Nanobody replacements at a helical surface of a Weissella Xre family regulator

A lone tryptophan near the amino terminus marks the binding site on the target, an Xre family transcriptional regulator from Weissella (the sequence may represent one domain). Beside it lies a helix that displays both aliphatic and acidic side chains. The binder is a nanobody of 119 residues. All structures and binding effects described here come from computation, and none has been measured.

Target sequence: MARTWNEITADYRSNANPETMLIVDALTELVVRRIDLGLTQAEVAKRANVPQSTIARIESLNKGLPSLKSLVKYANAVEIDLRLALIPFEDEAKN

Starting nanobody sequence: QVQLQESGGGLVQSGGSLRLSCAASRNIDSFLALGWYRQAPGNQRELVASIFPPGITKYVDSVKGRFTISRDIAENTVYLQMNSLNPEDTAVYYCKGYLYRRDDGPAYWGKGTQVTVSS

In silico complex, binder last:
């Protein structure tokens, strides 16, 4: 039986620290994008010029969190330009 | 097979409110994500709101502050509360669900429910 996304991410979500959640949430949205495009893991791997096992490992989270480099490769393969946004605290910067 | 069924659409005056429901045929915790999309005549379907486990929500700018997506796990239902409606919100509203699969992650659409906002 295939694991649900909740089952795959459970250990990381129970930890709930900010950096873990940032990566898990970003990966979640990338997998949604893959499904929206109708792409398999193998097709993403082909676009990213990596083995399918690399994409499978990223999505399984079995070997820890994916690196930023891995997330960027995945994002490009699903037609997302992954960017970091730095958002200043509101209001206080005006004074 | 997964089924999504929307309800709650209708005709409402500008400034009014509606609550849409999307009932799922399986536990909504099994979904990678659930979302509401809408399609006005002559336009492409567009995202309105998404809900991601464990309850993270996202909205397009045009509905932010007016619409709220939520879920009731016990009822296997996702809701879209729509307040301060205007005629530009007139569209068929669709529920979309994403199931995780490594080989091909299918997305499932509901049949849609019409929302019409009169001036």
């Amino acid at each position: 039986m295939a694991r649900t996304w909740n089952e795959i991410t459970a250990d990381y979500r129970s930890n709930a620290n900010p950096e873990t959640m940032l990566i898990v949430d970003a990966l979640t949205e990338l997998v949604v994008r893959r499904i929206d495009l109708g792409l398999t893991q193998a097709e993403v791997a082909k676009r990213a010029n990596v083995p399918q096992s690399t994409i499978a490992r990223i999505e399984s989270l079995n070997k820890g969190l994916p690196s930023l480099k891995s997330l960027v490769k995945y994002a490009n393969a699903v037609e997302i330009d992954l960017r970091l946004a730095l958002i200043p605290f509101e209001d206080e910067a005006k004074n | 097979q997964v089924q999504l069924q929307e309800s709650g659409g209708g005709l409402v005056q500008s400034g009014g409110s509606l609550r849409l429901s999307c009932a799922a045929s399986r536990n909504i915790d099994s979904f990678l994500a659930l979302g509401w999309y809408r399609q006005a005549p002559g336009n492409q379907r567009e995202l309105v709101a998404s809900i991601f486990p464990p309850g993270i929500t996202k909205y397009v700018d045009s509905v932010k502050g007016r619409f709220t997506i939520s879920r009731d796990i016990a009822e296997n239902t996702v809701y879209l509360q729509m307040n301060s409606l205007n005629p530009e919100d007139t569209a068929v509203y669709y529920c979309k669900g994403y199931l995780y699969r490594r080989d091909d992650g299918p997305a499932y659409w509901g049949k849609g429910t019409q929302v019409t906002v009169s001036s």

Numbering is sequential along each chain and follows no antibody scheme. In the starting model, binder Leu32 in CDR1 and Tyr100 in CDR3 lie against target Trp5 and nearby aliphatic residues. Binder Lys58 in CDR2 and Lys96 in CDR3 form salt bridges with target Glu29 and Asp36, respectively. Every replacement is in the binder, and each variant is compared with the parent sequence, meaning the best design up to that point.

Y98F is computed to be strongly unfavorable. In the parent, CDR3 residue Tyr98 rests on target Val32, Ile35 and Asp36 and forms a hydrogen bond to Asp36. The variant cannot be placed reliably on the target. Phenylalanine keeps the ring but lacks the hydroxyl, so this particular parent may depend on that hydrogen bond to hold its position.

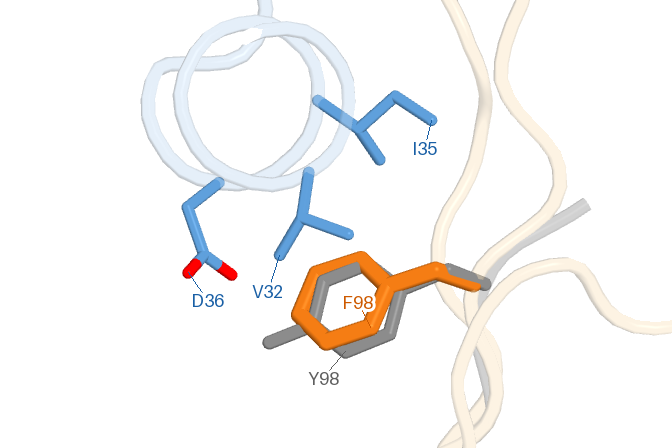
Y98F, overlaid on the parent pose, is shown with target Val32, Ile35 and Asp36, with the old side chain gray, the new one orange and target residues blue. Dashes in these pictures mark polar contacts in a single prediction; the text follows the consensus of the predictions, so the two can differ.

With Y100D and D104S together in CDR3, predicted affinity is much lower, and no dependable binding mode emerges. Binder Tyr100 ordinarily contacts target Trp5, Ile8, Val31 and Glu59 and forms hydrogen bonds to Gln41 and Glu59, whereas binder Asp104 only grazes target Gly38 and Thr40. Aspartate at position 100 would bring a negative charge near Glu59 and leave nonpolar surface uncovered. That is the likelier cause, although the two replacements are not separated.

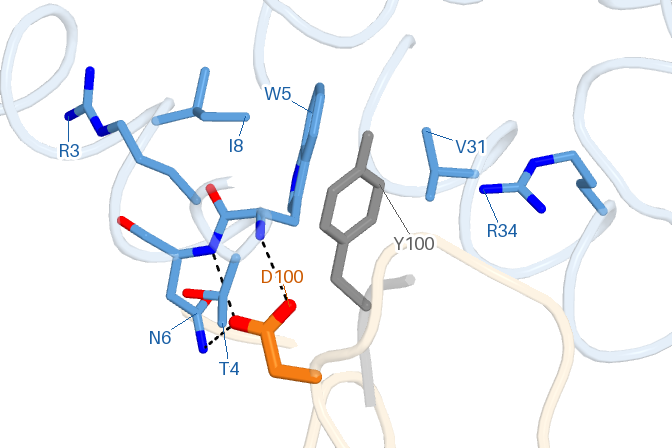
Y100D is shown with target residues including Trp5, Ile8, Val31 and Arg34.

The D103P variant has a modelled interface that deteriorates sharply, leaving its placement uncertain. CDR3 residue Asp103 makes only marginal contact with target Thr40 and Gln41, so lost contacts do not explain the result. Proline removes a backbone NH and restricts the chain, and may therefore distort the loop.

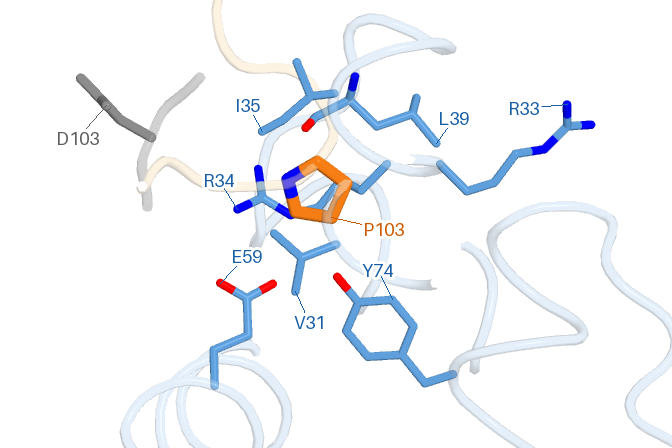
D103P, overlaid on the parent pose, is shown with target residues including Val31, Arg34, Ile35 and Glu59.

For L32Q, predicted affinity is far lower. Binder Leu32 sits against target Trp5, Thr28, Val31 and Val32, and with glutamine the model finds no convincing orientation. This largely nonpolar patch probably offers too little hydrogen bonding to repay the removal of water from an amide.

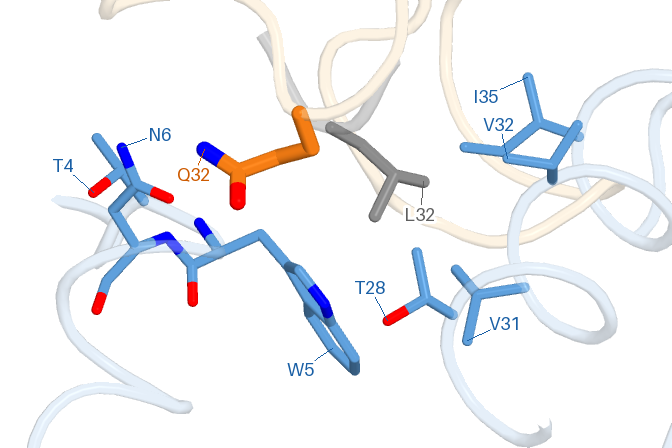
L32Q, overlaid on the parent pose, is shown with target residues including Trp5, Thr28, Val31 and Val32.

P53R in CDR2 is computed to be roughly neutral. Binder Pro53 touches target Asn6, and its backbone forms a hydrogen bond to target Arg13. Arginine instead reaches target Met21 and makes a salt bridge with Asp25. The gains appear to offset the losses, and the parent sequence is retained.

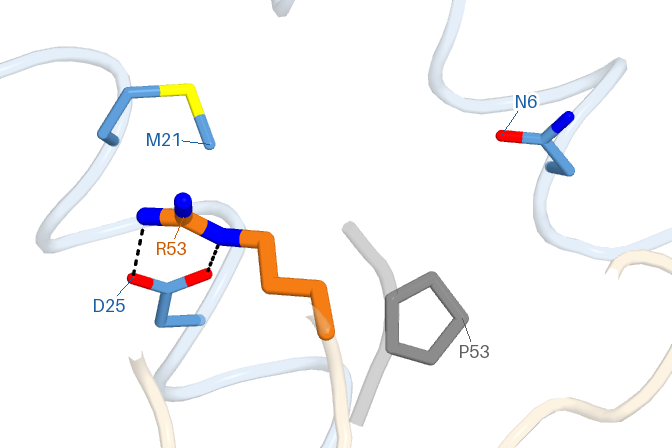
P53R is shown with target Asn6, Met21 and Asp25.

Y98G causes the modelled interface to deteriorate severely, and no trustworthy pose remains. Glycine removes both the hydrogen bond to target Asp36 and the ring that covers target Val32 and Ile35. The resulting gap and added backbone freedom could each contribute.

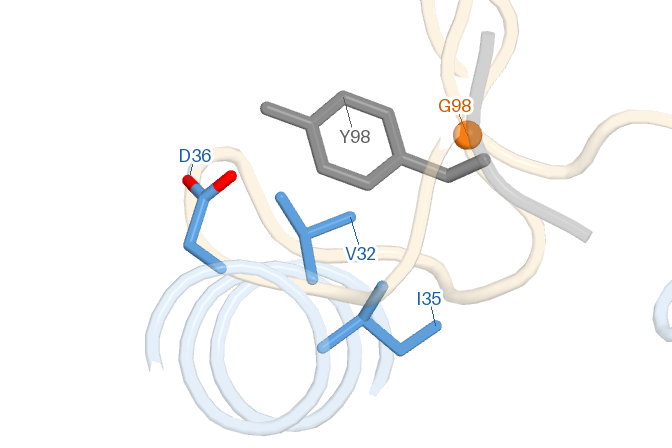
Y98G, overlaid on the parent pose, is shown with target Val32, Ile35 and Asp36.

K58H is computed to be highly unfavorable. Binder Lys58 pairs with target Glu29 in the parent, while the variant has no well-defined position on the target. Histidine is shorter and mostly uncharged at neutral pH, which presumably makes it a poor partner for this carboxylate.

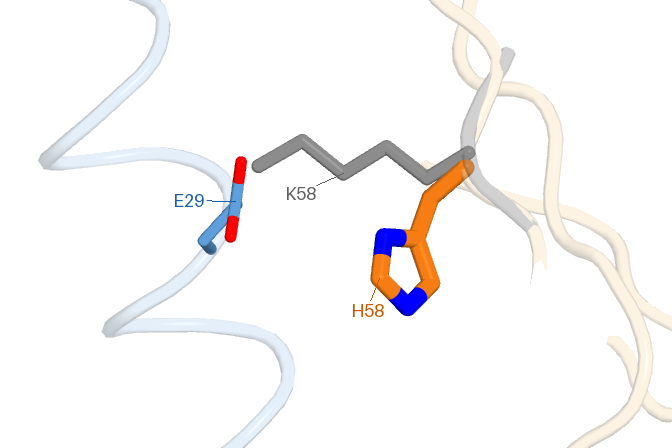
K58H, overlaid on the parent pose, is shown with target Glu29.

When I56R is combined with Y98F, the modelled interface improves. CDR2 residue Ile56 scarcely reaches target Asp25, but arginine lies against it and forms salt bridges with both Asp25 and Glu29. Binder Phe98 keeps the ring contacts with target Val32, Ile35 and Asp36 without the hydrogen bond, and binder Pro54 gains contact with target Arg13. Because Y98F alone is unfavorable in the model, the gain most likely comes from Arg56, whose charge pairing may make the hydroxyl dispensable. Both replacements enter the parent sequence.

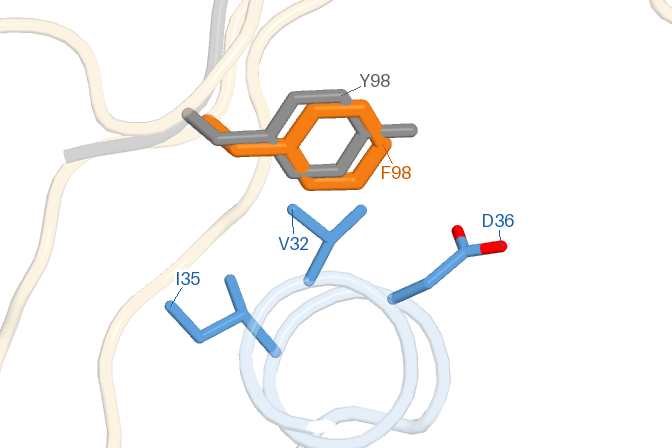
Y98F is shown with target Val32, Ile35 and Asp36.

F52N gives a much lower predicted affinity. In the current parent, CDR2 residue Phe52 lies across target Thr28 and Glu29, and the variant cannot be positioned with confidence. The small, polar asparagine probably fails to replace the broad contact between the ring and the helix.

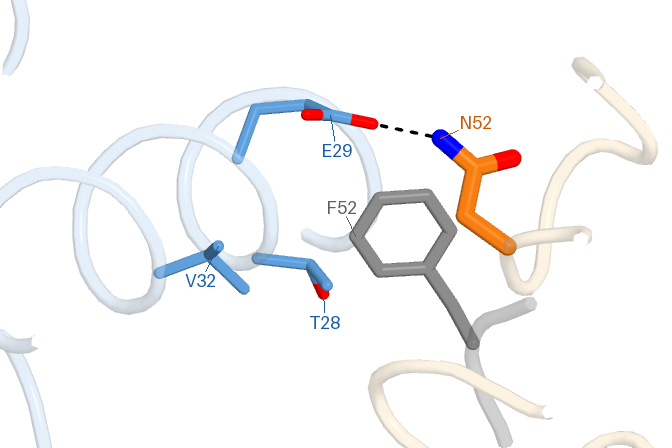
F52N is shown with target Thr28, Glu29 and Val32.

R102T leaves predicted affinity essentially unchanged and is not adopted. At this CDR3 position, arginine and threonine both touch target Gln41 and form a hydrogen bond with it from backbone to backbone. The interaction thus seems to need neither the length nor the charge of arginine.

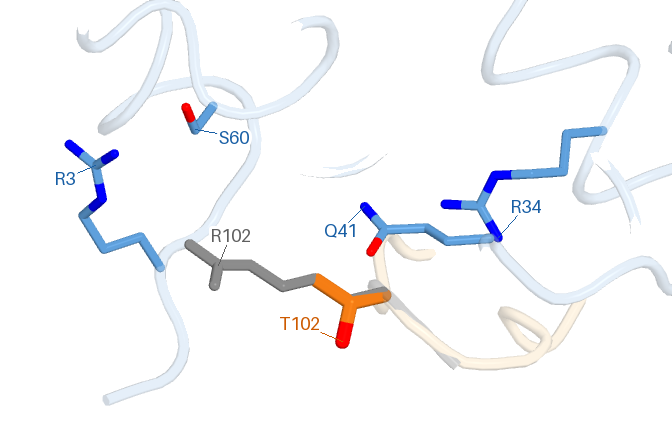
R102T is shown with target Arg3, Arg34, Gln41 and Ser60.

With Y100R, the modelled interface deteriorates greatly, and the binding mode becomes uncertain. The parent's Tyr100 contacts target Trp5, Ile8, Val31 and Glu59 and forms a hydrogen bond to Glu59. Arginine could in principle pair with that glutamate, but the result suggests that charge cannot substitute for a ring against the nonpolar residues.

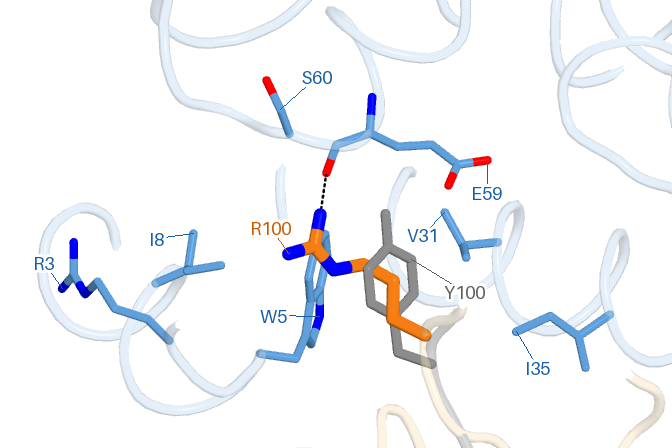
Y100R is shown with target residues including Trp5, Ile8, Val31 and Glu59.

The CDR3 pair R102Y and G105I is computed to be unfavorable. Binder Tyr102 holds no stable target contact, so the interactions of Arg102 with target Gln41 disappear. Binder Ile105 contacts target Val31 and Ile35, whereas glycine only brushes Ile35. The nanobody shifts, and its framework residue Tyr37 gains contact and a hydrogen bond with target Asp36. However, binder Leu32 leaves target Val32, and binder Tyr100 loses target Val31 and its hydrogen bond to Glu59. The added bulk may displace established contacts, but neither replacement can be singled out.

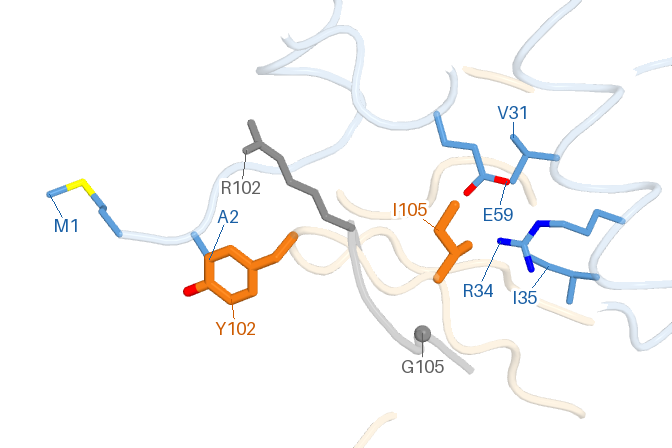
R102Y and G105I are shown with target residues including Val31, Arg34, Ile35 and Glu59, with the parent overlaid on the variant pose.

Y100P together with D103S lowers predicted affinity markedly and yields no reliable complex. Proline supplies neither the ring of binder Tyr100, which covers target Trp5, Ile8 and Val31, nor its hydrogen bond to Glu59. Binder Asp103 only skims target Arg34 and Thr40. Loss of the tyrosine fits the other results at position 100, although D103S may contribute.

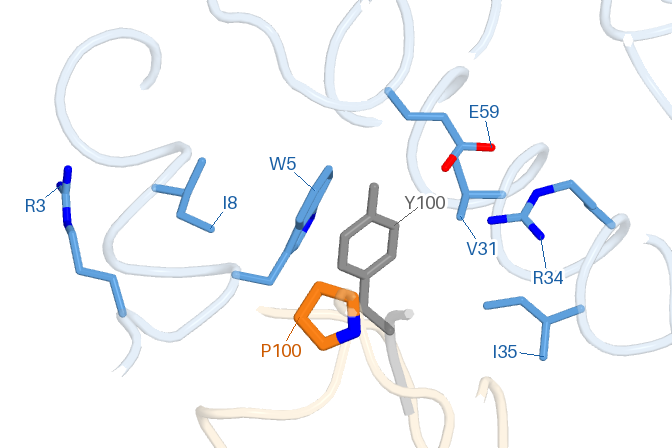
Y100P is shown with target residues including Trp5, Ile8, Val31 and Glu59.

For P54L in CDR2 with A107L in CDR3, the modelled interface deteriorates substantially. Binder Leu54 contacts target Arg13 as proline does, and binder Leu107, like alanine, remains at the fringe of target Ile35. The pose shifts, but these contacts do not account for the decline or assign it to either replacement.

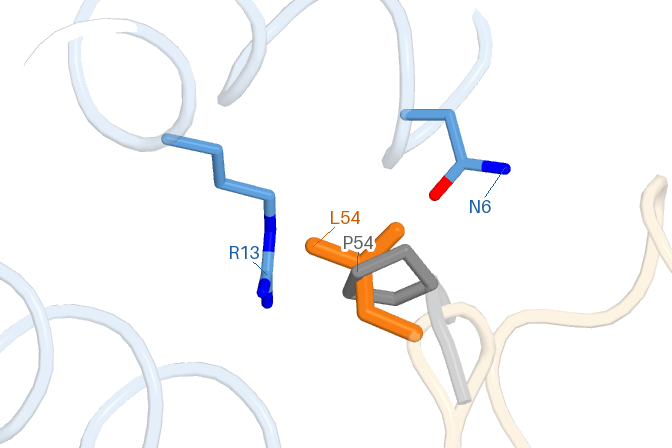
P54L is shown with target Asn6 and Arg13.

P106Y in CDR3 is computed to be favorable and is carried into the parent sequence. Tyrosine, like proline, has only slight contact with target Ile35, and the changes occur elsewhere in the loop. Binder Asp103 now lies against target Gln41, while binder Arg101 loses its backbone hydrogen bond to target Arg34 and binder Arg102 loses its interactions with Gln41. Removing proline may let the loop settle differently, but the contacts do not clearly explain the gain.

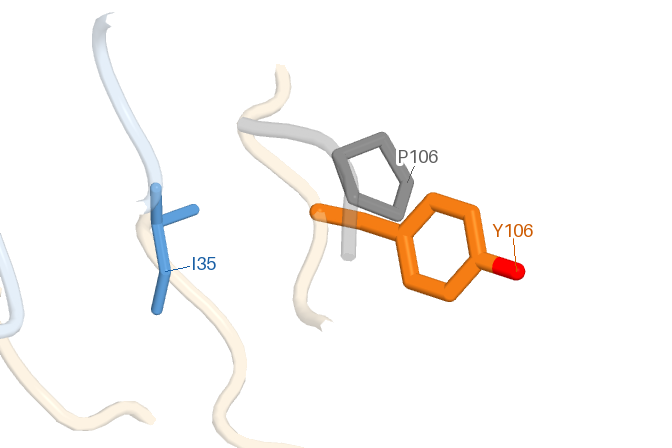
P106Y is shown with target Ile35.

With R102G, predicted affinity is higher, and the parent sequence takes on this replacement. Binder Arg102 at this stage rests on target Ala2. The glycine backbone instead forms hydrogen bonds to target Arg34 and Gln41, and the backbone of binder Asp103 gains one to Arg34. Glycine permits conformations that other residues disfavor, which may allow the loop to approach these partners closely.

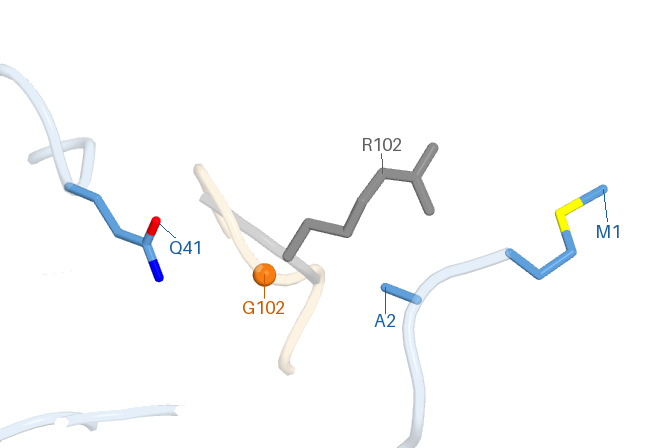
R102G is shown with target Met1, Ala2 and Gln41.

F98K is computed to be very unfavorable. Binder Lys98 retains the contacts of phenylalanine with target Val32 and Asp36 and adds a salt bridge to Asp36, but it no longer touches Ile35. Binder Asp103 also gains a hydrogen bond to the backbone of target Gln41. The new polar interactions apparently do not compensate for the missing ring, perhaps because binder Lys96 already pairs with Asp36.

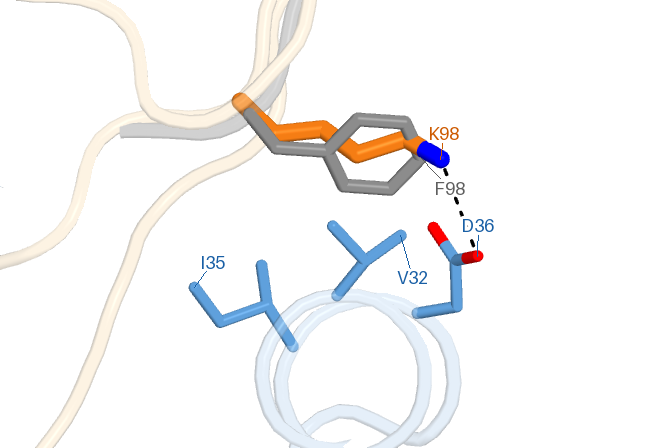
F98K is shown with target Val32, Ile35 and Asp36.

The best design overall carries I56R, Y98F, R102G and P106Y. Its interface is modelled with confidence, and its predicted binding is far better than that of the starting nanobody.

Final nanobody sequence: QVQLQESGGGLVQSGGSLRLSCAASRNIDSFLALGWYRQAPGNQRELVASIFPPGRTKYVDSVKGRFTISRDIAENTVYLQMNSLNPEDTAVYYCKGFLYRGDDGYAYWGKGTQVTVSS

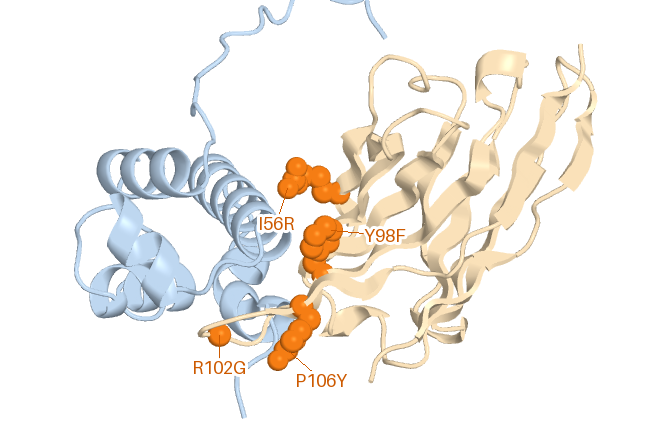
The whole final complex is shown with the target pale blue, the binder pale orange and the side chains that differ from the start as orange spheres.

The predictions favor a binder that covers the nonpolar surface of this target with hydrophobic and aromatic side chains. Binder Leu32 and Tyr100 share target Trp5 and Val31, with the tyrosine also reaching Ile8 and forming a hydrogen bond to Glu59. Binder Phe52 covers target Thr28 and Glu29. Position 98 calls for a ring over target Val32 and Ile35, with phenylalanine accepted in the presence of Arg56.

The target's acidic residues are best met by long, positively charged side chains: binder Arg56 for Asp25 and Glu29, Lys58 for Glu29, and Lys96, which is never varied here, for Asp36. Near target Arg34 and Gln41, the models favor backbone hydrogen bonds from binder positions 102 and 103, with glycine at 102 in a loop that also carries Tyr106. They disfavor small, polar or charged substitutes at positions 32, 52, 98 and 100, histidine at 58 and proline at 103. A new salt bridge is expected to help where it adds to the existing interface, and much less where it costs an established contact.